The target was the ribosomal processing cysteine protease Prp from Bacillota.

Target sequence: MIDITVMDGDKGYKSLKCAGHADYDEYGKDVVCSAVSMLVINTVNGIEKLTDTVLKVTNSNSKDGMLEVVFPNETGKDATLLIDSMILGIKNVIKQYGDGFVSLKIV

Starting antibody Fv, with VH and VL each numbered sequentially: VH: EVQLVESGGVLVKPGGSLKLSCAASGFSFETHSMSWVRQTPEKRLEWVATIMSVGIITYYTDDVKGRFTVSRDNARNNLFLQMSHLRSEDTGIYYCSRSRSASYFQFWGRGTTLTVSS VL: DIQMTQSPTSLSVSVGETVTITCRISENVYNELAWYQQKEGKSPQLLVYAADELKDGVPSRFSGSGSGTQYSLKINSLQSEDFGNYYCQHYEDFPFTFGGGTKVEIK

Here is the predicted structure of the unmutated complex.
Amino acid sequence: MIDITVMDGDKGYKSLKCAGHADYDEYGKDVVCSAVSMLVINTVNGIEKLTDTVLKVTNSNSKDGMLEVVFPNETGKDATLLIDSMILGIKNVIKQYGDGFVSLKIV
Amino acid sequence: EVQLVESGGVLVKPGGSLKLSCAASGFSFETHSMSWVRQTPEKRLEWVATIMSVGIITYYTDDVKGRFTVSRDNARNNLFLQMSHLRSEDTGIYYCSRSRSASYFQFWGRGTTLTVSS
Amino acid sequence: DIQMTQSPTSLSVSVGETVTITCRISENVYNELAWYQQKEGKSPQLLVYAADELKDGVPSRFSGSGSGTQYSLKINSLQSEDFGNYYCQHYEDFPFTFGGGTKVEIK
Repeated sequence: MIDITVMDGDKGYKSLKCAGHADYDEYGKDVVCSAVSMLVINTVNGIEKLTDTVLKVTNSNSKDGMLEVVFPNETGKDATLLIDSMILGIKNVIKQYGDGFVSLKIV
Repeated sequence: EVQLVESGGVLVKPGGSLKLSCAASGFSFETHSMSWVRQTPEKRLEWVATIMSVGIITYYTDDVKGRFTVSRDNARNNLFLQMSHLRSEDTGIYYCSRSRSASYFQFWGRGTTLTVSS
Repeated sequence: DIQMTQSPTSLSVSVGETVTITCRISENVYNELAWYQQKEGKSPQLLVYAADELKDGVPSRFSGSGSGTQYSLKINSLQSEDFGNYYCQHYEDFPFTFGGGTKVEIK
């Protein structure tokens, strides 16, 4: 199970957390992990390189499948759109592979 | 201190037109999706329309498509609902609501009442 | 359209009793389900989102549960201010739909 949590705020998003591993069969495991990893990493890199939103990586551990990013000033307009795009992509992965492999929570 | 104040609801004859407004404050309007939700006289809640933060992408419930247009002014923190060809079934209390990424309705205004009657 | 069946339609209960309201849904909504409370003459207010997350400021006697196609709202030790109407709503994809409502009134 890969658990993705996005924390919402009054200006923009406050944080993004991705934790865990997909328990798909041996041939499908790489597809789910790759799809989720692409969506999350591309979004974080896009925010850092293409927007003026400040971010900090507060936890990163590839062994445990952990990534935690905080936005101390919350996301601005452009970074919020990038996270909304990531959320759309993750919802499509959940629909394609079922909710037993990936969960998404916006809190 | 999120505040949503709807206005513009009145009595209108069938076939008429009306524009509802919602003034928003206490949050970054330009980063949120905004929605209109109505409550019928029978107390049923019905989602009407949603407009995404950038103001180009809109969604409507089927029975208002082609008759209603949702819009927003991010510079002045206003949400609008332009309604035309009004029917008696459009009668209800219209709420403005803040949401994130086209999701649940986080905050609701006080509502404005539309009555469509001959 | 996703059909939402809310039960019971009404409840007559005393202060201090425990109430459970159920929302049955025609399709999996992947925990994208919210509960609202509407007191007489007031606007609806969000109680629960993501099936089981309490909005800040909502008393802990409220709880949401469920998954897939069946969800519940529970009110433990009901208080006099809890009388009113309760609605479930899915937000998995457009169009969003609401349950028909449950009126909770004093016995």

All structures, and all gains, losses and ties in binding, were computed rather than measured.

## Design 1

With VH Ser28 to Thr, His32 to Phe, Ser53 to His and Ser101 to Val, the design was predicted to outperform the starting baseline.

VH Ser53 had lacked a steady partner, whereas His lay against target Thr80 and Leu81. In CDR-H3, Val101 turned a glancing contact into packing with target Asp84 and Leu88. VH positions 28 and 32 kept their contacts. Better coverage of the target helix probably helped, though no swap was isolated. All four were carried forward.

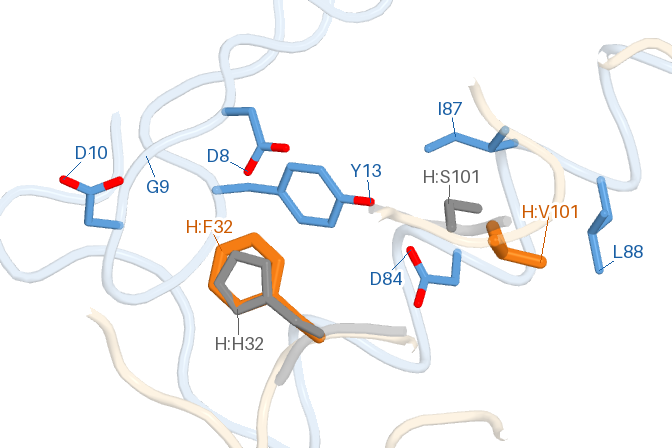
VH Ser101 to Val and His32 to Phe near target Asp10, Asp84 and Leu88, with old side chains gray, new ones orange and target residues blue. Here and below, any dashes link polar atoms that lie close in one sampled model; the text goes by what most predictions agree on, which may be fewer bonds.

## Design 2

VH Phe27 to Asn, VH Arg98 to Tyr and VL Tyr49 to Phe: predicted binding deteriorated sharply versus the baseline.

VH Phe27 had rested against target Asp10, VH Arg98 had formed a salt bridge with it, and VL Tyr49 had touched target Val107. The variant could not be placed reliably. Disturbing two partners of Asp10 was a plausible cause.

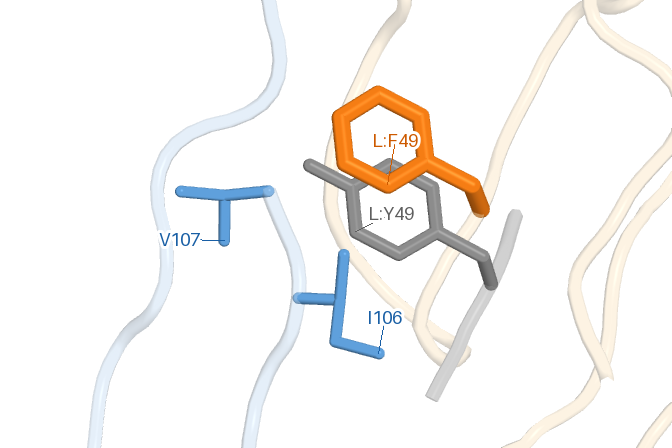
VL Tyr49 to Phe beside target Ile106 and Val107.

## Design 3

Under VH Thr31 to Ser and VL Tyr49 to His, modelled affinity moved downward.

VH Ser31 lost the hydrogen bond that Thr had made to the backbone of target Lys11, perhaps because the missing methyl group had oriented the hydroxyl. VL His49 traded packing against target Val107 for a hydrogen bond to the Ile106 backbone. VH His53 and Val54 also lost some helix contacts, and either swap could have been responsible.

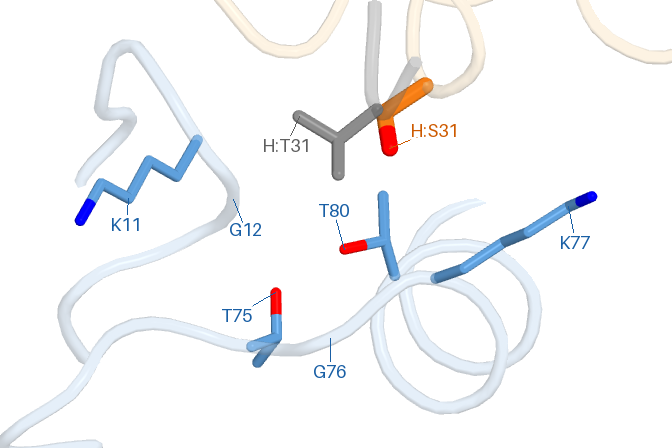
VH Thr31 to Ser near target Lys11, Lys77 and Thr80.

## Design 4

Setting VH Arg100 to Glu and VL Glu53 to Gln against the baseline gave the baseline a large advantage in predicted binding.

Both original residues had formed salt bridges, VH Arg100 with target Asp8 and VL Glu53 with target Lys105. No dependable arrangement emerged, but Glu would be expected to repel the aspartate, and neutral Gln could not balance the lysine's charge.

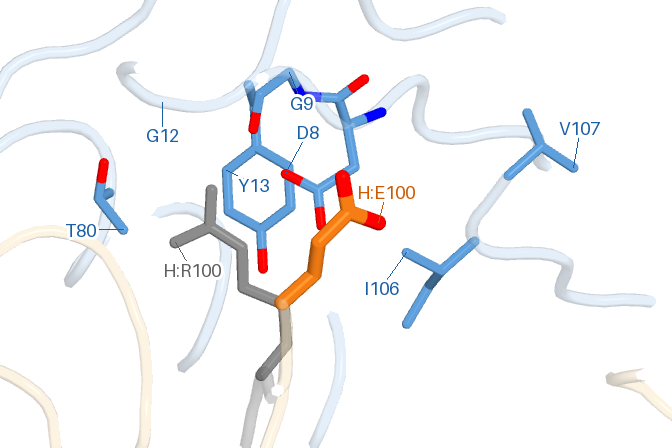
VH Arg100 to Glu, overlaid on the earlier design's pose, near target Asp8 and Tyr13.

## Design 5

The set of VH Ser33 to Ala, VL Glu32 to Asp and VL Phe96 to Tyr was computed to outperform the baseline.

The shorter VL Asp32 kept the salt bridge to target Lys91 but no longer packed against it. Neither of the other positions touched the target steadily, before or after. VL Glu92 gained a backbone hydrogen bond to target Lys91, while some packing elsewhere disappeared, so the contacts offered no clear explanation. All three swaps joined the baseline.

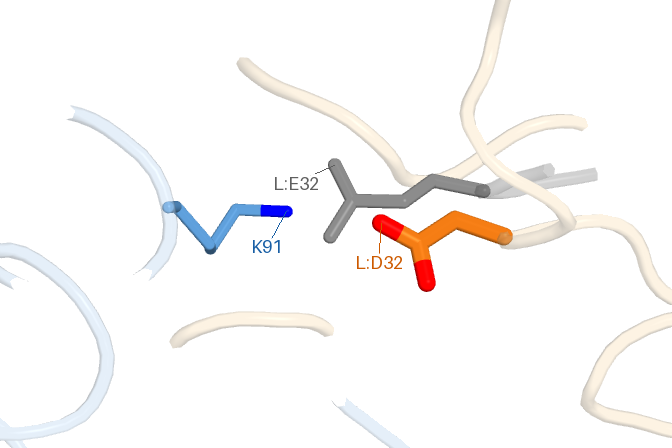
VL Glu32 to Asp beside target Lys91.

## Design 6

With VH Phe27 to Asn and VL Glu92 to Trp, predicted binding deteriorated.

VL Trp92 kept the backbone hydrogen bond to target Lys91 and added packing with Lys91, Ile94 and Lys95. However, VH Asn27 lost touch with target Asp10, and VH Thr28 and Phe32 lost their contacts with it too. Loosening of CDR-H1 may have outweighed the surface buried by the large ring.

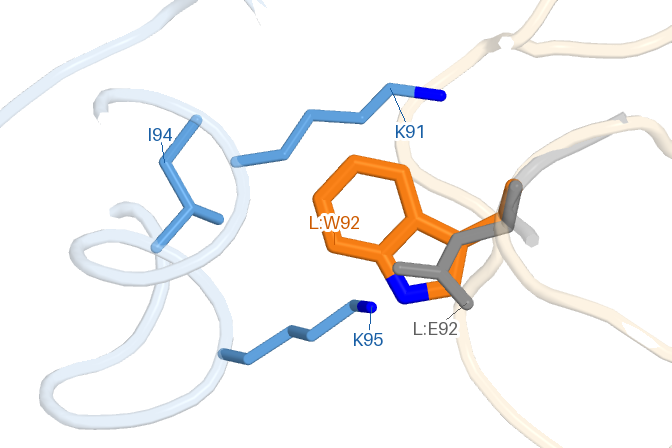
VL Glu92 to Trp near target Lys91, Ile94 and Lys95.

## Design 7

Under VL Tyr30 to Lys, expected affinity fell steeply.

This CDR-L1 tyrosine had lain across target Ile94, Lys95 and Asp99. The new lysine still reached Ile94 and Asp99 but no longer met Lys95. A flexible chain was probably a poor replacement for a broad ring, particularly with its positive charge near a target lysine.

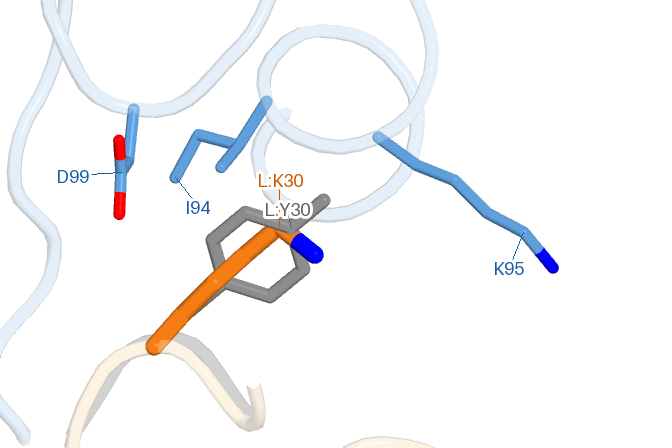
VL Tyr30 to Lys beside target Ile94, Lys95 and Asp99.

## Design 8

VH Arg100 to Ser versus the baseline: the predicted advantage went heavily to the baseline.

In CDR-H3, Arg100 had packed against target Asp8 and Tyr13 while pairing with the charge of Asp8. Without it, the complex had no trustworthy geometry. This lone swap showed how much the position mattered, presumably because Ser offered neither the reach nor the charge.

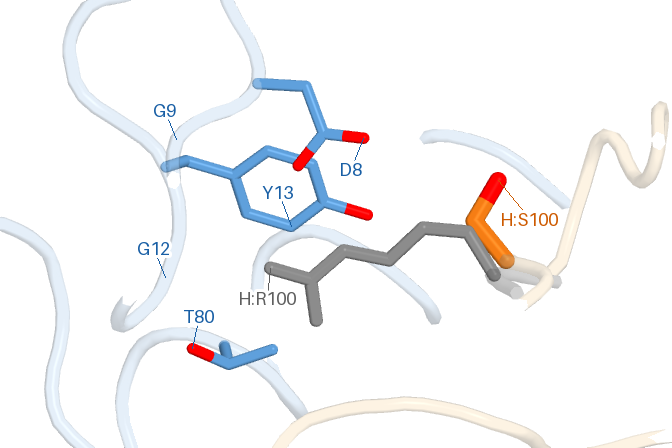
VH Arg100 to Ser near target Asp8 and Tyr13.

## Design 9

Together, VH Thr31 to Ser, VH Arg98 to His and VL Tyr30 to Ser were predicted to underperform the baseline by a wide margin.

At stake were the VH hydrogen bond to target Lys11, the VH salt bridge to target Asp10 and the VL ring over target Ile94, Lys95 and Asp99. The new complex was too uncertain to interpret, and the loss could not be divided among the swaps.

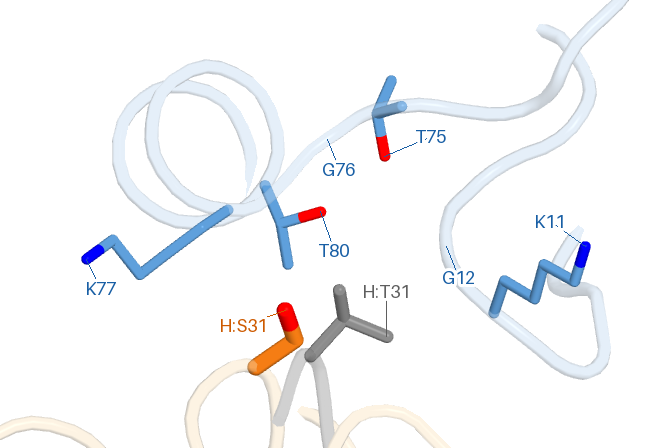
VH Thr31 to Ser with target Lys11, Gly12 and Lys77.

## Design 10

VH Phe27 to Leu, VH Val101 to Thr and VL Tyr91 to Leu: computed binding deteriorated greatly.

VH Phe27 had touched target Asp10, VH Val101 had sat against target Asp84, Ile87 and Leu88, and VL Tyr91 had only grazed target Lys91. Thr resembles Val in shape, but its hydroxyl may have suited that largely nonpolar patch poorly. With three swaps and no reliable placement, this remained a guess.

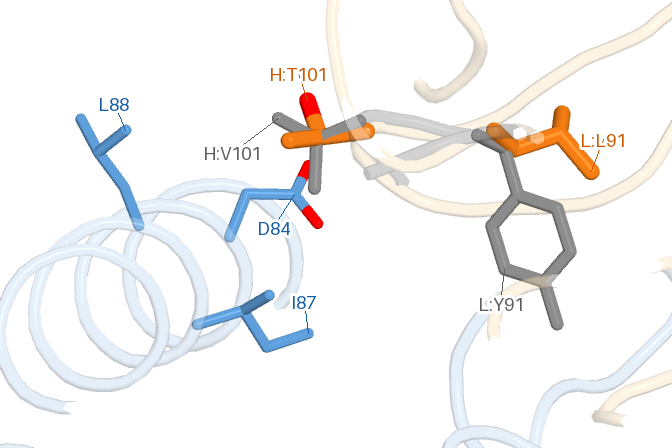
VH Val101 to Thr and VL Tyr91 to Leu, with target Asp84, Ile87 and Leu88.

## Design 11

Under VH Ile56 to Ser, predicted affinity moved upward.

Neither side chain at this CDR-H2 position made a lasting target contact, and nearby VH His53 lost its packing with target Thr80. The contacts did not explain the gain. The swap was kept.

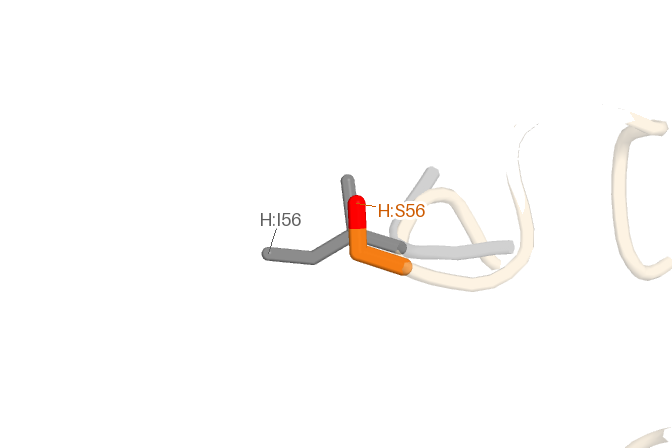
VH Ile56 to Ser, with no target residue close enough to draw.

## Design 12

Comparing VH Arg100 to Asn, VL Tyr30 to Asn and VL Glu92 to Thr with the baseline, predicted binding strongly favored the baseline.

VH Asn100 lost the salt bridge to target Asp8 and the packing with Tyr13. VL Asn30 retained only target Ile94, and VL Thr92 gave up bonds to target Lys91 and Lys95. VL Tyr91 and Asp93 picked up those lysines, apparently without making up for the shortened side chains.

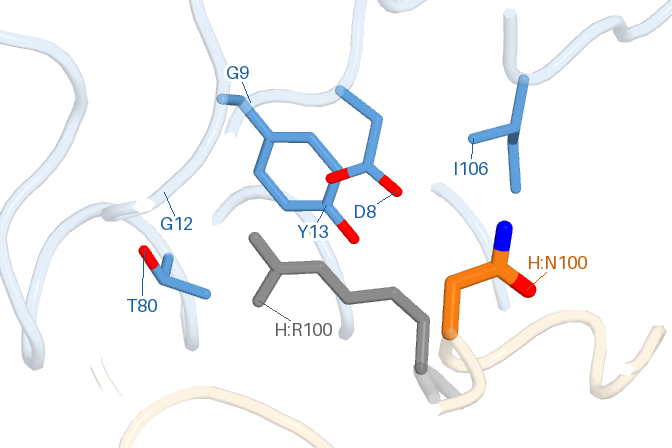
VH Arg100 to Asn near target Asp8, Tyr13 and Ile106.

## Design 13

With VH Gly55 to Glu, the design roughly matched the baseline in predicted binding.

Neither residue engaged the target steadily. Target Lys77 lay in the vicinity of this CDR-H2 position, but adding an opposite charge produced no stable salt bridge. The baseline kept Gly.

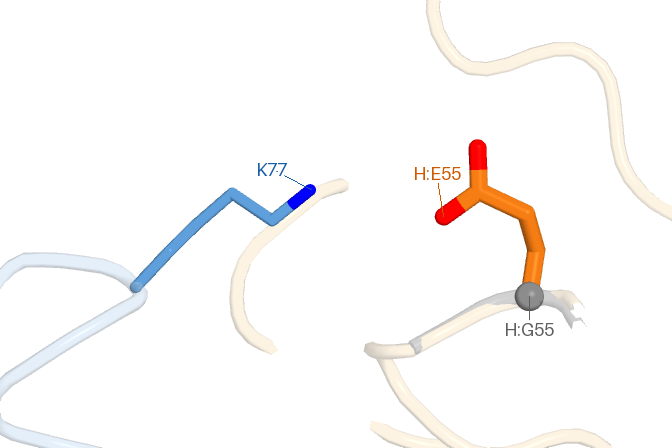
VH Gly55 to Glu with target Lys77.

## Design 14

VH Arg100 to Ser and VL Glu92 to Lys: modelled binding worsened severely.

The swaps removed the side chains that had paired with target Asp8 and Lys95, and left no credible docking arrangement. VL Lys92 might have repelled the target lysines, but the VH swap had been very damaging alone, so the charge reversal could not be judged separately.

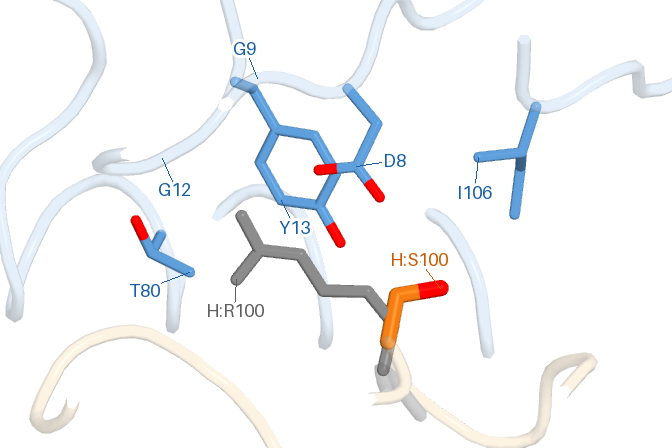
VH Arg100 to Ser with target Asp8, Tyr13 and Ile106.

## Design 15

Under VH Ala102 to Leu and VH Gln106 to Lys, computed affinity rose.

VH Ala102 had packed only against target Lys91. Leu kept that contact, reached target Leu88 and added a backbone hydrogen bond to Lys91. VH position 106 had no steady partner either way. Elsewhere, VH His53 regained target Thr80 and VH Arg98 bonded to the backbone of target Gly9, while VL Asn28 lost its hydrogen bond to target Asp99. Added nonpolar packing was the likeliest explanation, though Leu was not tried alone. Both swaps were kept.

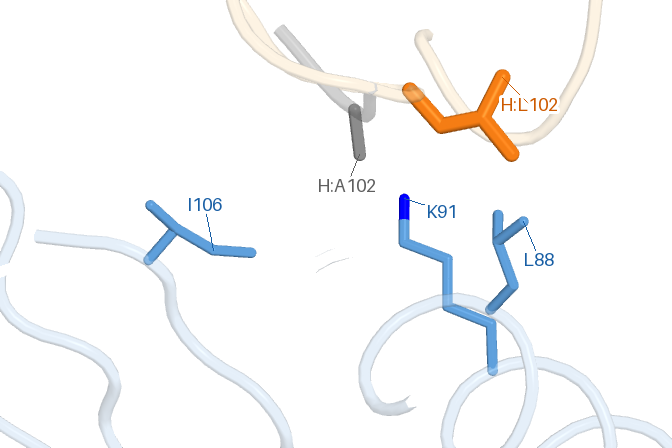
VH Ala102 to Leu near target Leu88, Lys91 and Ile106.

## What the predictions favored

Design 15 was the best overall, with predicted binding far better than at the start. It combined the swaps of designs 1, 5, 11 and 15.

Final sequence: VH: EVQLVESGGVLVKPGGSLKLSCAASGFTFETFAMSWVRQTPEKRLEWVATIMHVGSITYYTDDVKGRFTVSRDNARNNLFLQMSHLRSEDTGIYYCSRSRVLSYFKFWGRGTTLTVSS VL: DIQMTQSPTSLSVSVGETVTITCRISENVYNDLAWYQQKEGKSPQLLVYAADELKDGVPSRFSGSGSGTQYSLKINSLQSEDFGNYYCQHYEDFPYTFGGGTKVEIK

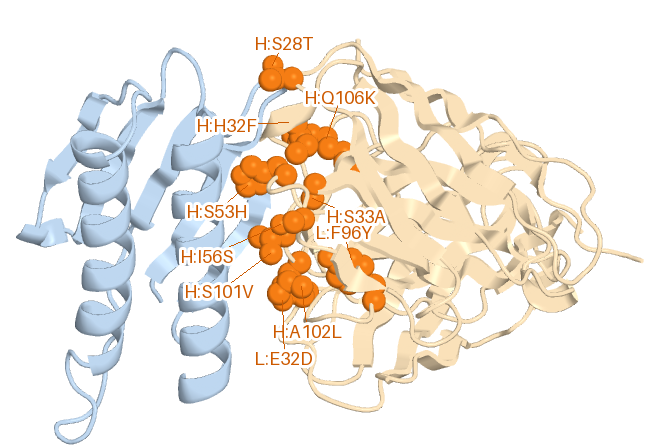
The whole final complex, with the target pale blue, the binder pale orange and side chains that differ from the start as orange spheres.

The predictions favored long, positive side chains facing target Asp8 and Asp10. The evidence was clearest for VH Arg100, whose every replacement came with a large loss. VH Arg98 looked similarly important, although it was changed only alongside other residues. VH Phe27, Thr28, Thr31 and Phe32 held the target loop at Asp10 and Lys11 through packing and hydrogen bonds to its backbone.

Along the target's helical surface from Lys77 to Lys91, the favored designs offered more bulk, with His at VH position 53 and nonpolar Val and Leu at 101 and 102. Farther along, target Ile94 and Lys95 were best served by the aromatic VL Tyr30. Acidic residues met the target's lysines: VL Asp32 paired with Lys91, VL Glu92 with Lys95, and VL Asp52 and Glu53 with Lys105.

The predictions argued most directly against shortening VH Arg100 or replacing the ring of VL Tyr30. Less certainly, because those swaps came in groups, they argued against disturbing the partners of target Asp10 and Lys11, making VH Val101 polar, or removing the negative charges from the VL interface.